The target is a bacterial cupin type-2 domain-containing protein.

Target sequence: MPTESTDDYDHLYVTEERRTLAEAPGLRVRILGLSQSQNVPWHTHSEITDTFFCMEGPMEIHMLEPKEAVLLQPGGSYSVEPQRPHFVQGETGGACRFMVVQGVGTYDYLPLKP

Starting minibinder sequence: MSRRRRRRELSAEEYKRRFREVSRRVFEEAEETLSLEQMERLFERLGEAILEQAGFSPEEEKAFREVRREAVEEARRYYERRRRRR

Structure prediction before any mutation:
Amino acid sequence: MPTESTDDYDHLYVTEERRTLAEAPGLRVRILGLSQSQNVPWHTHSEITDTFFCMEGPMEIHMLEPKEAVLLQPGGSYSVEPQRPHFVQGETGGACRFMVVQGVGTYDYLPLKP
Amino acid sequence: MSRRRRRRELSAEEYKRRFREVSRRVFEEAEETLSLEQMERLFERLGEAILEQAGFSPEEEKAFREVRREAVEEARRYYERRRRRR
């Protein structure tokens, strides 16, 4: 049964900006803007790879399994494989703006409990 | 049941049309903050994300890369004019 899964998950965290540039089976491209102290909480995706492109930043991507962190300047990109826990914020919790490209798979958002 | 073949959700033409639309919107959103090199890398990564997941045939993949090349070329021309205007 098809649902608009983005609506089911978008309420789980607050962003300054959230816009969908494309959404279709096998492709979703969104722009997220985070203001100070906003973040994408620790989560995983069951099947999709997230590819992040920093547009304004810098931005941080923190990951587990294994523990790793990357800092992206505007123009930088990084892909997080399926089922890998990750957390996203601006550098030191500051503002950032990025694009996320998601491909084939179930578009879910599975919060990680601390 | 015979072997399974990967099936994409959209036609190659639809993916090309969406890439053109998305790249234009991406350009509009980021051209004031990203350099030409950074924009080229972004378009490259956007296209690769699609190519890795769409299951294109070799012919379709070649055609898609041409669309990506067109987007990069258009961006390059814009950045060149903007730098001259300064």

All structures and outcomes described here come from computation, and none has been measured in an experiment.

## Round 1: Arg6

Is a binder with Arg6 mutated to Gly predicted to out-bind the starting design?

No, it ties. Arg6 lies in a loop near the binder's N-terminus and rests against the target's Val104, whereas glycine makes no lasting contact. That touch appears to contribute little. The starting design remains the incumbent, the best design so far and the one on which the next mutation is made.

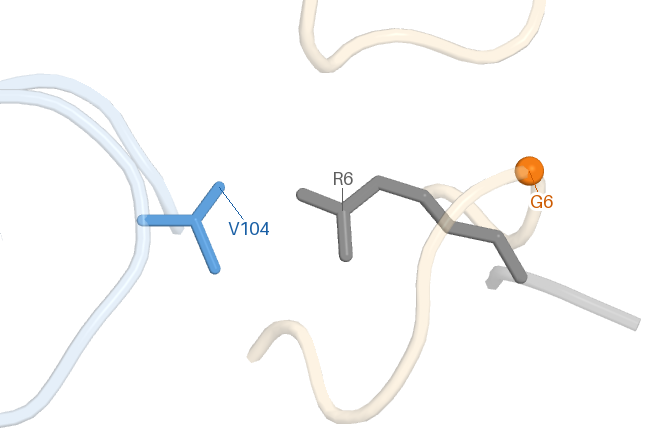
Arg6 to Gly beside the target's Val104, with the old side chain in gray, the new one in orange and the target in blue. Throughout, dashed lines are the polar contacts of just the one model drawn; the text goes by what most predictions agree on, which may be fewer bonds.

## Round 2: Leu42

Is predicted binding impaired by mutating the binder's Leu42 to Gly?

Yes, severely. Leu42, in helix 2, sits against Phe53 on a target strand, and with glycine there the binder can no longer be placed on the target with confidence. Glycine removes the hydrophobic side chain and also tends to destabilize helices, so either effect could be responsible. Leu42 stays.

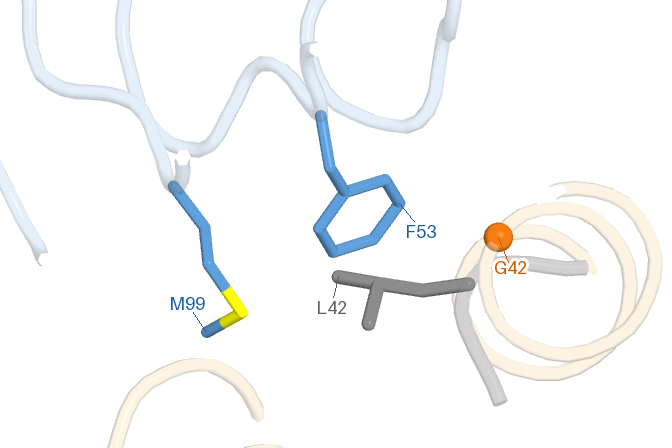
Leu42 to Gly, with the target's Phe53 and Met99.

## Round 3: Ala49

Is modelled binding tighter or looser after the binder's Ala49 is mutated to Leu?

Tighter. From helix 2, alanine only grazes the target's Val101, while leucine reaches across the target's Thr51, Phe53 and Val101. The larger side chain probably fills spare room over this mostly nonpolar strand surface, enough to outweigh a lost hydrogen bond between the binder's Arg45 and the target's Ser77. The Leu49 variant becomes the incumbent.

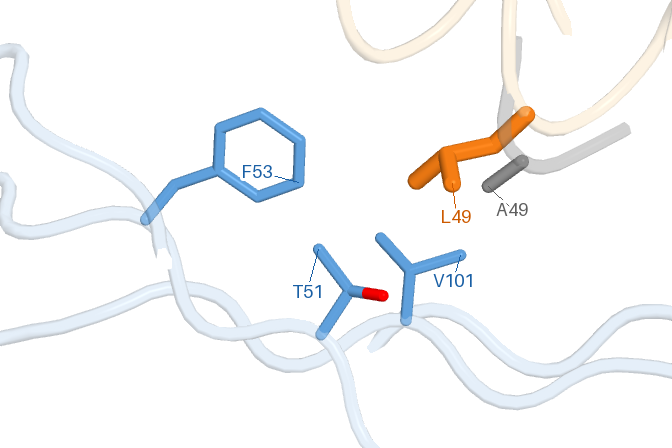
Ala49 to Leu, with the target's Thr51, Phe53 and Val101.

## Round 4: Val22 and Arg41

Is a variant combining Val22 to Leu and Arg41 to Gln expected to be a poorer binder than the incumbent?

Yes, a poorer one. In helix 1, Val22 lies against the target's Leu21 and Val29; leucine keeps Val29 but trades Leu21 for the target's Ala22. In helix 2, position 41 merely swaps a faint touch on the target's Gly75 for one on Ser77. The binder's Leu49 also loses its hold on the target's Thr51 and Phe53. Extra bulk at position 22 may disturb how the helices sit, but the mutations are not tested separately. Neither is kept.

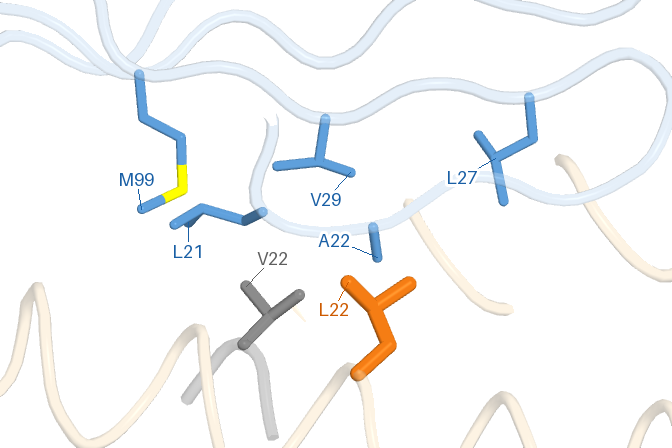
Val22 to Leu, with the target's Leu21, Ala22, Leu27, Val29 and Met99.

## Round 5: Ala30

Can the Ala30 to Tyr variant out-bind the incumbent in the predictions?

Yes, by a wide margin. Ala30, in helix 1, scarcely reaches the target's Met55. Tyrosine lies against both Met55 and Arg97 of the target, and the binder's Leu42 now meets Met55 too. An aromatic ring suits methionine and the long side chain of arginine, which plausibly explains the gain. It comes even though the binder's Arg18 leaves the target's Ala24, and the binder's Glu29 loses its contact with the target's Ile31 and its salt bridge to Arg97. Tyr30 is carried forward.

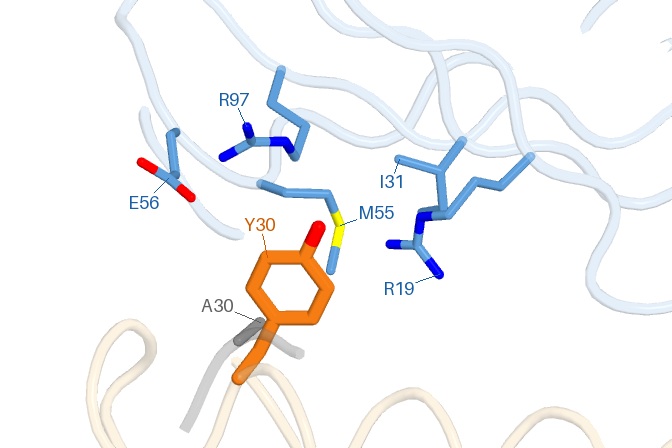
Ala30 to Tyr, with the target's Arg19, Ile31, Met55, Glu56 and Arg97.

## Round 6: Arg8

Does mutating the binder's Arg8 to Ile impair computed binding?

Yes, it does. Arg8, in the N-terminal loop, only brushes the target's Pro25, and isoleucine finds no stable partner on the target. So small a change in contacts does not explain the loss. The incumbent keeps Arg8.

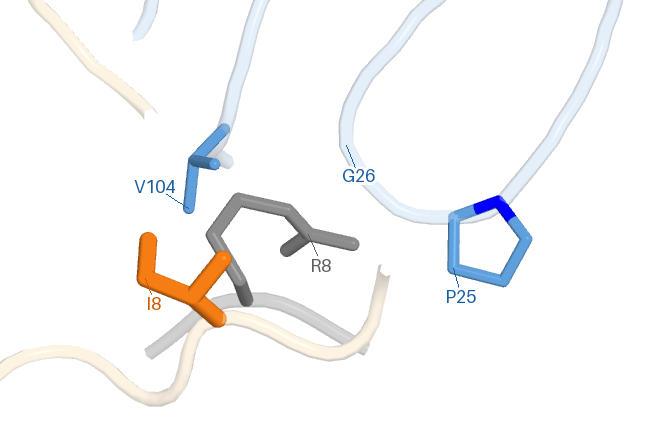
Arg8 to Ile, with the target's Pro25, Gly26 and Val104.

## Round 7: Leu34

Should we expect tighter or looser binding after the binder's Leu34 is mutated to Ser?

Looser. Leu34, in the loop between helices 1 and 2, leans on the target's Pro74, while the small, polar serine holds no contact. The binder also shifts on the target. Its Val22 leaves the target's Leu21 and Val29 for Ala22, its Leu10 leaves the target's Ala24, and its Val26 and Glu29 pick up the target's Met99 and Leu21, respectively. These distant changes suggest that Leu34 helps to seat the whole binder. Serine is not adopted.

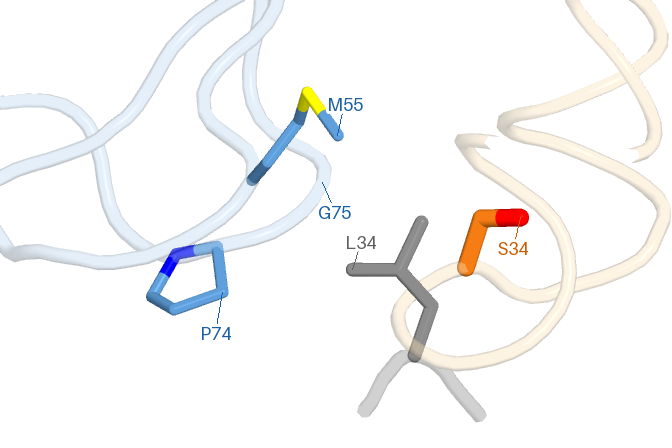
Leu34 to Ser, with the target's Met55, Pro74 and Gly75.

## Round 8: Glu9 and Glu29

Is a variant with Glu9 to Asp and Glu29 to Arg predicted to be a poorer binder than the incumbent?

Yes, a far poorer one. Loop position 9 touches the target's Pro25 with either side chain. In helix 1, Glu29 forms a salt bridge with the target's Arg19, though it also lies near the target's like-charged Glu17; arginine instead brings a positive charge up against Arg19.

Elsewhere, the binder's Gln38 loses its hydrogen bond to the target's Pro74 backbone and its contact with Gly75. The binder's Leu34 moves from the target's Pro74 to Met55, and its Tyr30 gains contacts with the target's Glu17 and Ile31. Repulsion from Arg19 is a likely cause of the drop, but a contribution from Asp9 cannot be excluded. Both mutations are discarded.

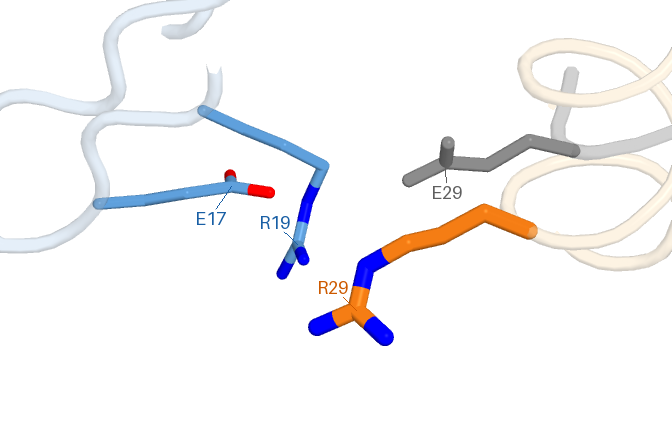
Glu29 to Arg, with the target's Glu17 and Arg19.

## Round 9: Arg18

As modelled, can the Arg18 to Tyr variant out-bind the incumbent?

No, the two are about level. Arg18, in helix 1, contacts the target's Leu27, and tyrosine extends that contact to the target's Ala22 and Ala24. The broader coverage brings no clear benefit, a reminder that added contacts do not guarantee a better design. Arg18 remains.

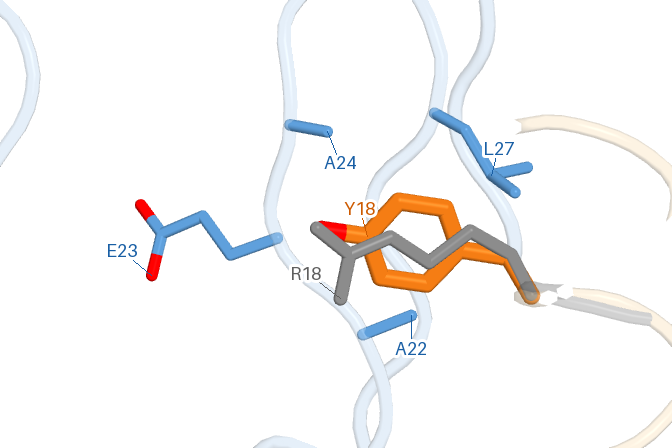
Arg18 to Tyr, with the target's Ala22, Glu23, Ala24 and Leu27.

## Round 10: Glu29

Is predicted binding impaired by mutating the binder's Glu29 to Asp?

No, it is preserved. The shorter acid still forms a salt bridge from helix 1 to the target's Arg19 and no longer sits close to the target's Glu17. Either length seems able to serve Arg19, and easing the like-charge pairing yields no evident gain. The incumbent retains Glu29.

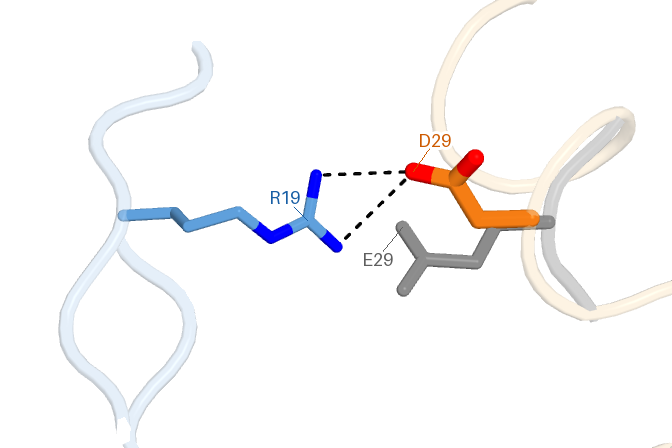
Glu29 to Asp, with the target's Arg19.

## Round 11: Leu42 and Leu46

Is computed binding tighter or looser after mutating the binder's Leu42 to Ile and Leu46 to Phe?

Tighter. Both positions are in helix 2, facing the target's strands. Leu42 contacts the target's Phe53, Met55 and Met99; isoleucine keeps Phe53 and Met55 and exchanges Met99 for Gly75. Leu46 meets the target's Val101, while phenylalanine spans both Val101 and Val29. The binder's Leu34 also gains contact with the target's Met55. A closer fit to this hydrophobic surface is a reasonable explanation, though neither mutation can be credited alone. Both pass into the new incumbent.

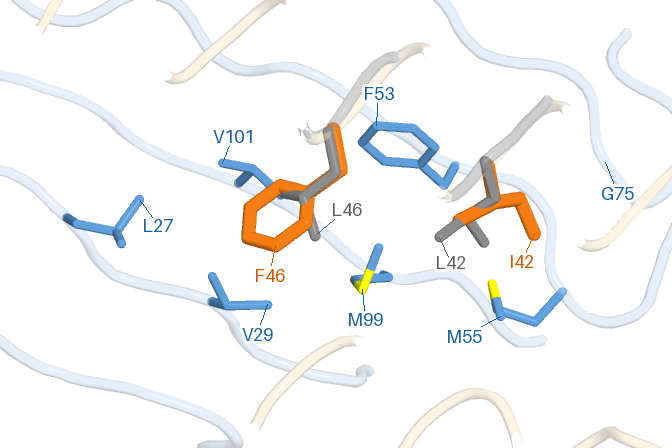
Leu42 to Ile and Leu46 to Phe, with the target's Leu27, Val29, Phe53, Met55, Gly75, Met99 and Val101.

## Round 12: Tyr30

Is the Tyr30 to Phe variant expected to be a poorer binder than the incumbent?

No, an equivalent one. Phenylalanine keeps this helix 1 position against the target's Met55 and Arg97, and also touches its Ile31. Since the hydroxyl can go at no apparent cost, the ring probably supplies the advantage over alanine. Tyr30 stays in place.

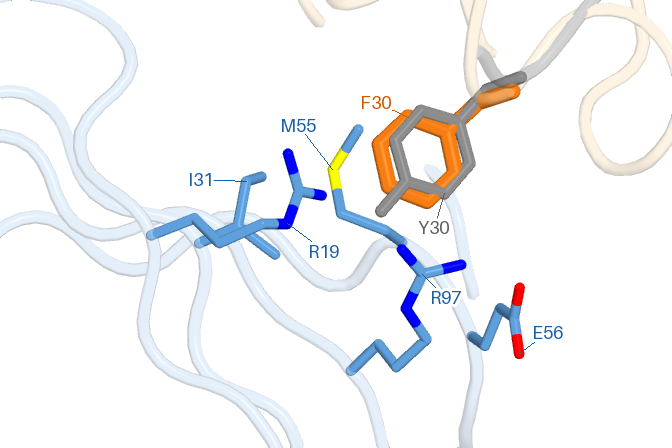
Tyr30 to Phe, with the target's Arg19, Ile31, Met55, Glu56 and Arg97.

## Round 13: Glu29

Can the Glu29 to Gln variant beat the incumbent in predicted binding?

No, it ties. The salt bridge from helix 1 to the target's Arg19 becomes a hydrogen bond from a neutral amide. With glutamate, aspartate and glutamine faring alike, a hydrogen-bond acceptor appears sufficient here, even without a negative charge. The incumbent is unchanged.

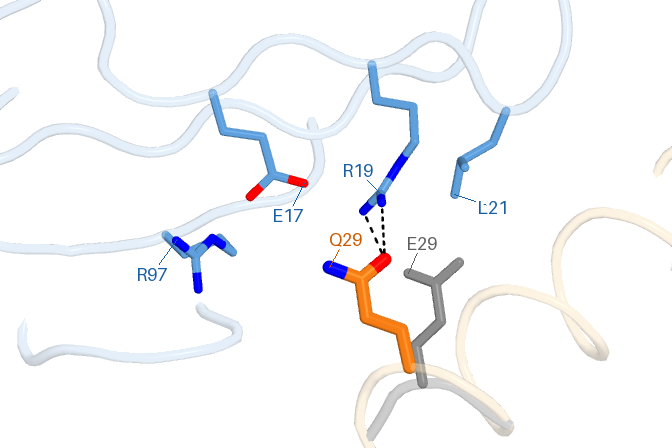
Glu29 to Gln, with the target's Glu17, Arg19, Leu21 and Arg97.

## Round 14: Gln38

Does modelled binding suffer when the binder's Gln38 is mutated to Tyr?

Yes, it is impaired. Gln38, in helix 2, rests on the target's loop at Pro74 and Gly75 and donates a hydrogen bond to the Pro74 backbone. Tyrosine covers the same residues but lacks that bond, which suggests that a well-placed amide matters more here than bulk. Gln38 is retained.

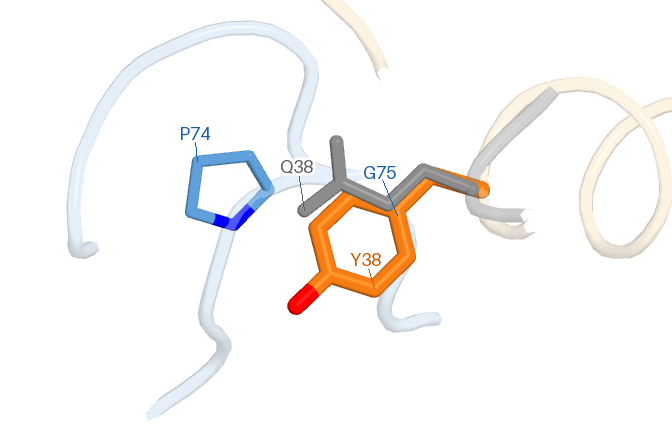
Gln38 to Tyr, with the target's Pro74 and Gly75.

## Round 15: Leu34

Do the predictions show tighter or looser binding after the binder's Leu34 is mutated to Glu?

Looser. This loop leucine now lies against the target's Met55. Glutamate keeps that contact and adds a hydrogen bond to the backbone of the target's Glu56, but also brings its negative charge close to that residue's own.

The binder's Gln38 loses its hydrogen bond to the target's Pro74 and its contact with Gly75, and the binder's Arg45 loses its hydrogen bond to the target's Ser79. New contacts from the binder's Leu10 and Tyr30 to the target's Leu27 and Glu17, respectively, do not appear to compensate. Repulsion may play a part, but serine also does worse here, so a preference for a hydrophobic side chain is the simpler inference. Leu34 stays.

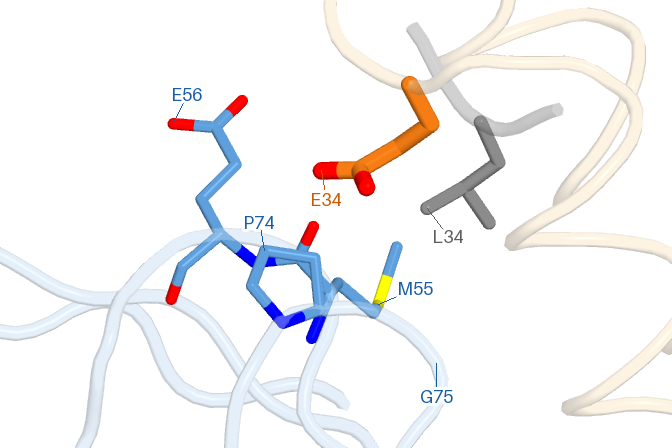
Leu34 to Glu, with the target's Met55, Glu56, Pro74 and Gly75.

## Round 16: Arg25

Is the Arg25 to Thr variant computed to be a poorer binder than the incumbent?

No, a comparable one. Arg25, in helix 1, lies along the target's Leu21 and forms hydrogen bonds to the backbone of Thr20 and Leu21, but it is also near the target's positive Arg19. Threonine keeps only the packing against Leu21. The lost bonds and the relief from repulsion may cancel, or both may be minor. The mutation is not carried forward.

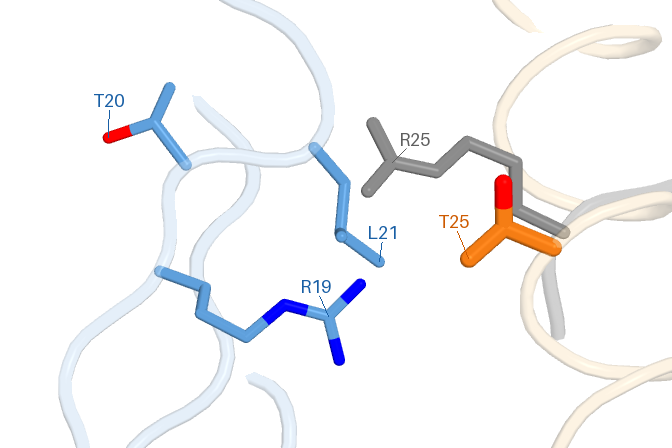
Arg25 to Thr, with the target's Arg19, Thr20 and Leu21.

## Round 17: Arg18

Is the Arg18 to Glu variant predicted to out-bind the incumbent?

No, it comes out about even. Glutamate touches the target's Leu27 from helix 1 just as arginine does, and the binder's Leu10 now reaches Leu27 as well. Positive, negative and aromatic side chains all fare similarly, so this position seems undemanding. Arg18 is kept.

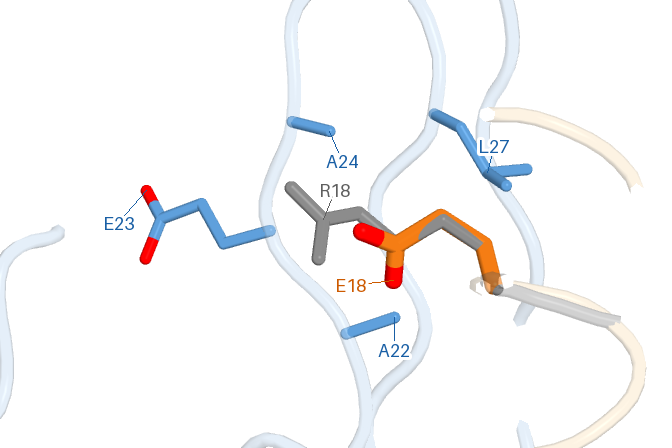
Arg18 to Glu, with the target's Ala22, Glu23, Ala24 and Leu27.

## The resulting design

Which design is best overall?

It is the incumbent from round 11, which carries Ala30 to Tyr, Leu42 to Ile, Leu46 to Phe and Ala49 to Leu. It is predicted to bind far better than the starting design, and its interface is modelled with confidence.

Final sequence: MSRRRRRRELSAEEYKRRFREVSRRVFEEYEETLSLEQMERIFERFGELILEQAGFSPEEEKAFREVRREAVEEARRYYERRRRRR

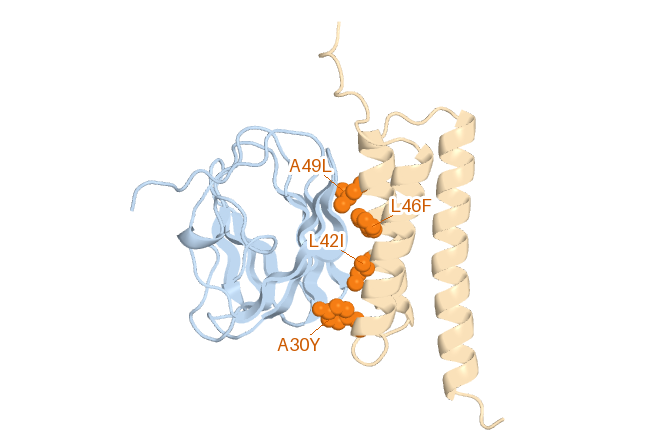
The whole final complex, with the target in pale blue, the binder in pale orange and the side chains that differ from the start as orange spheres.

## The target's preferences

What does this target want from a binder?

Above all, the predictions favor hydrophobic coverage of its strands. In the binder's helix 1, that means an aromatic ring at position 30, either Tyr or Phe, against the target's Met55 and Arg97. In helix 2, it means Leu49 over the target's Thr51, Phe53 and Val101, along with the Ile42 and Phe46 pair over the target's Phe53, Met55, Val29 and Val101.

Around that core, they favor a binder with hydrophobic Leu34, with Gln38 bonded to the target's Pro74 backbone, and with Glu, Asp or Gln at position 29 facing the target's Arg19. Binder positions 6, 18 and 25 tolerate the replacements tried.

The predictions argue against giving the binder Gly at position 42, Ser or Glu at 34, Tyr at 38 or Ile at 8. They also suggest avoiding a positive charge at position 29 and extra bulk at 22, although each of those is seen only alongside a second mutation.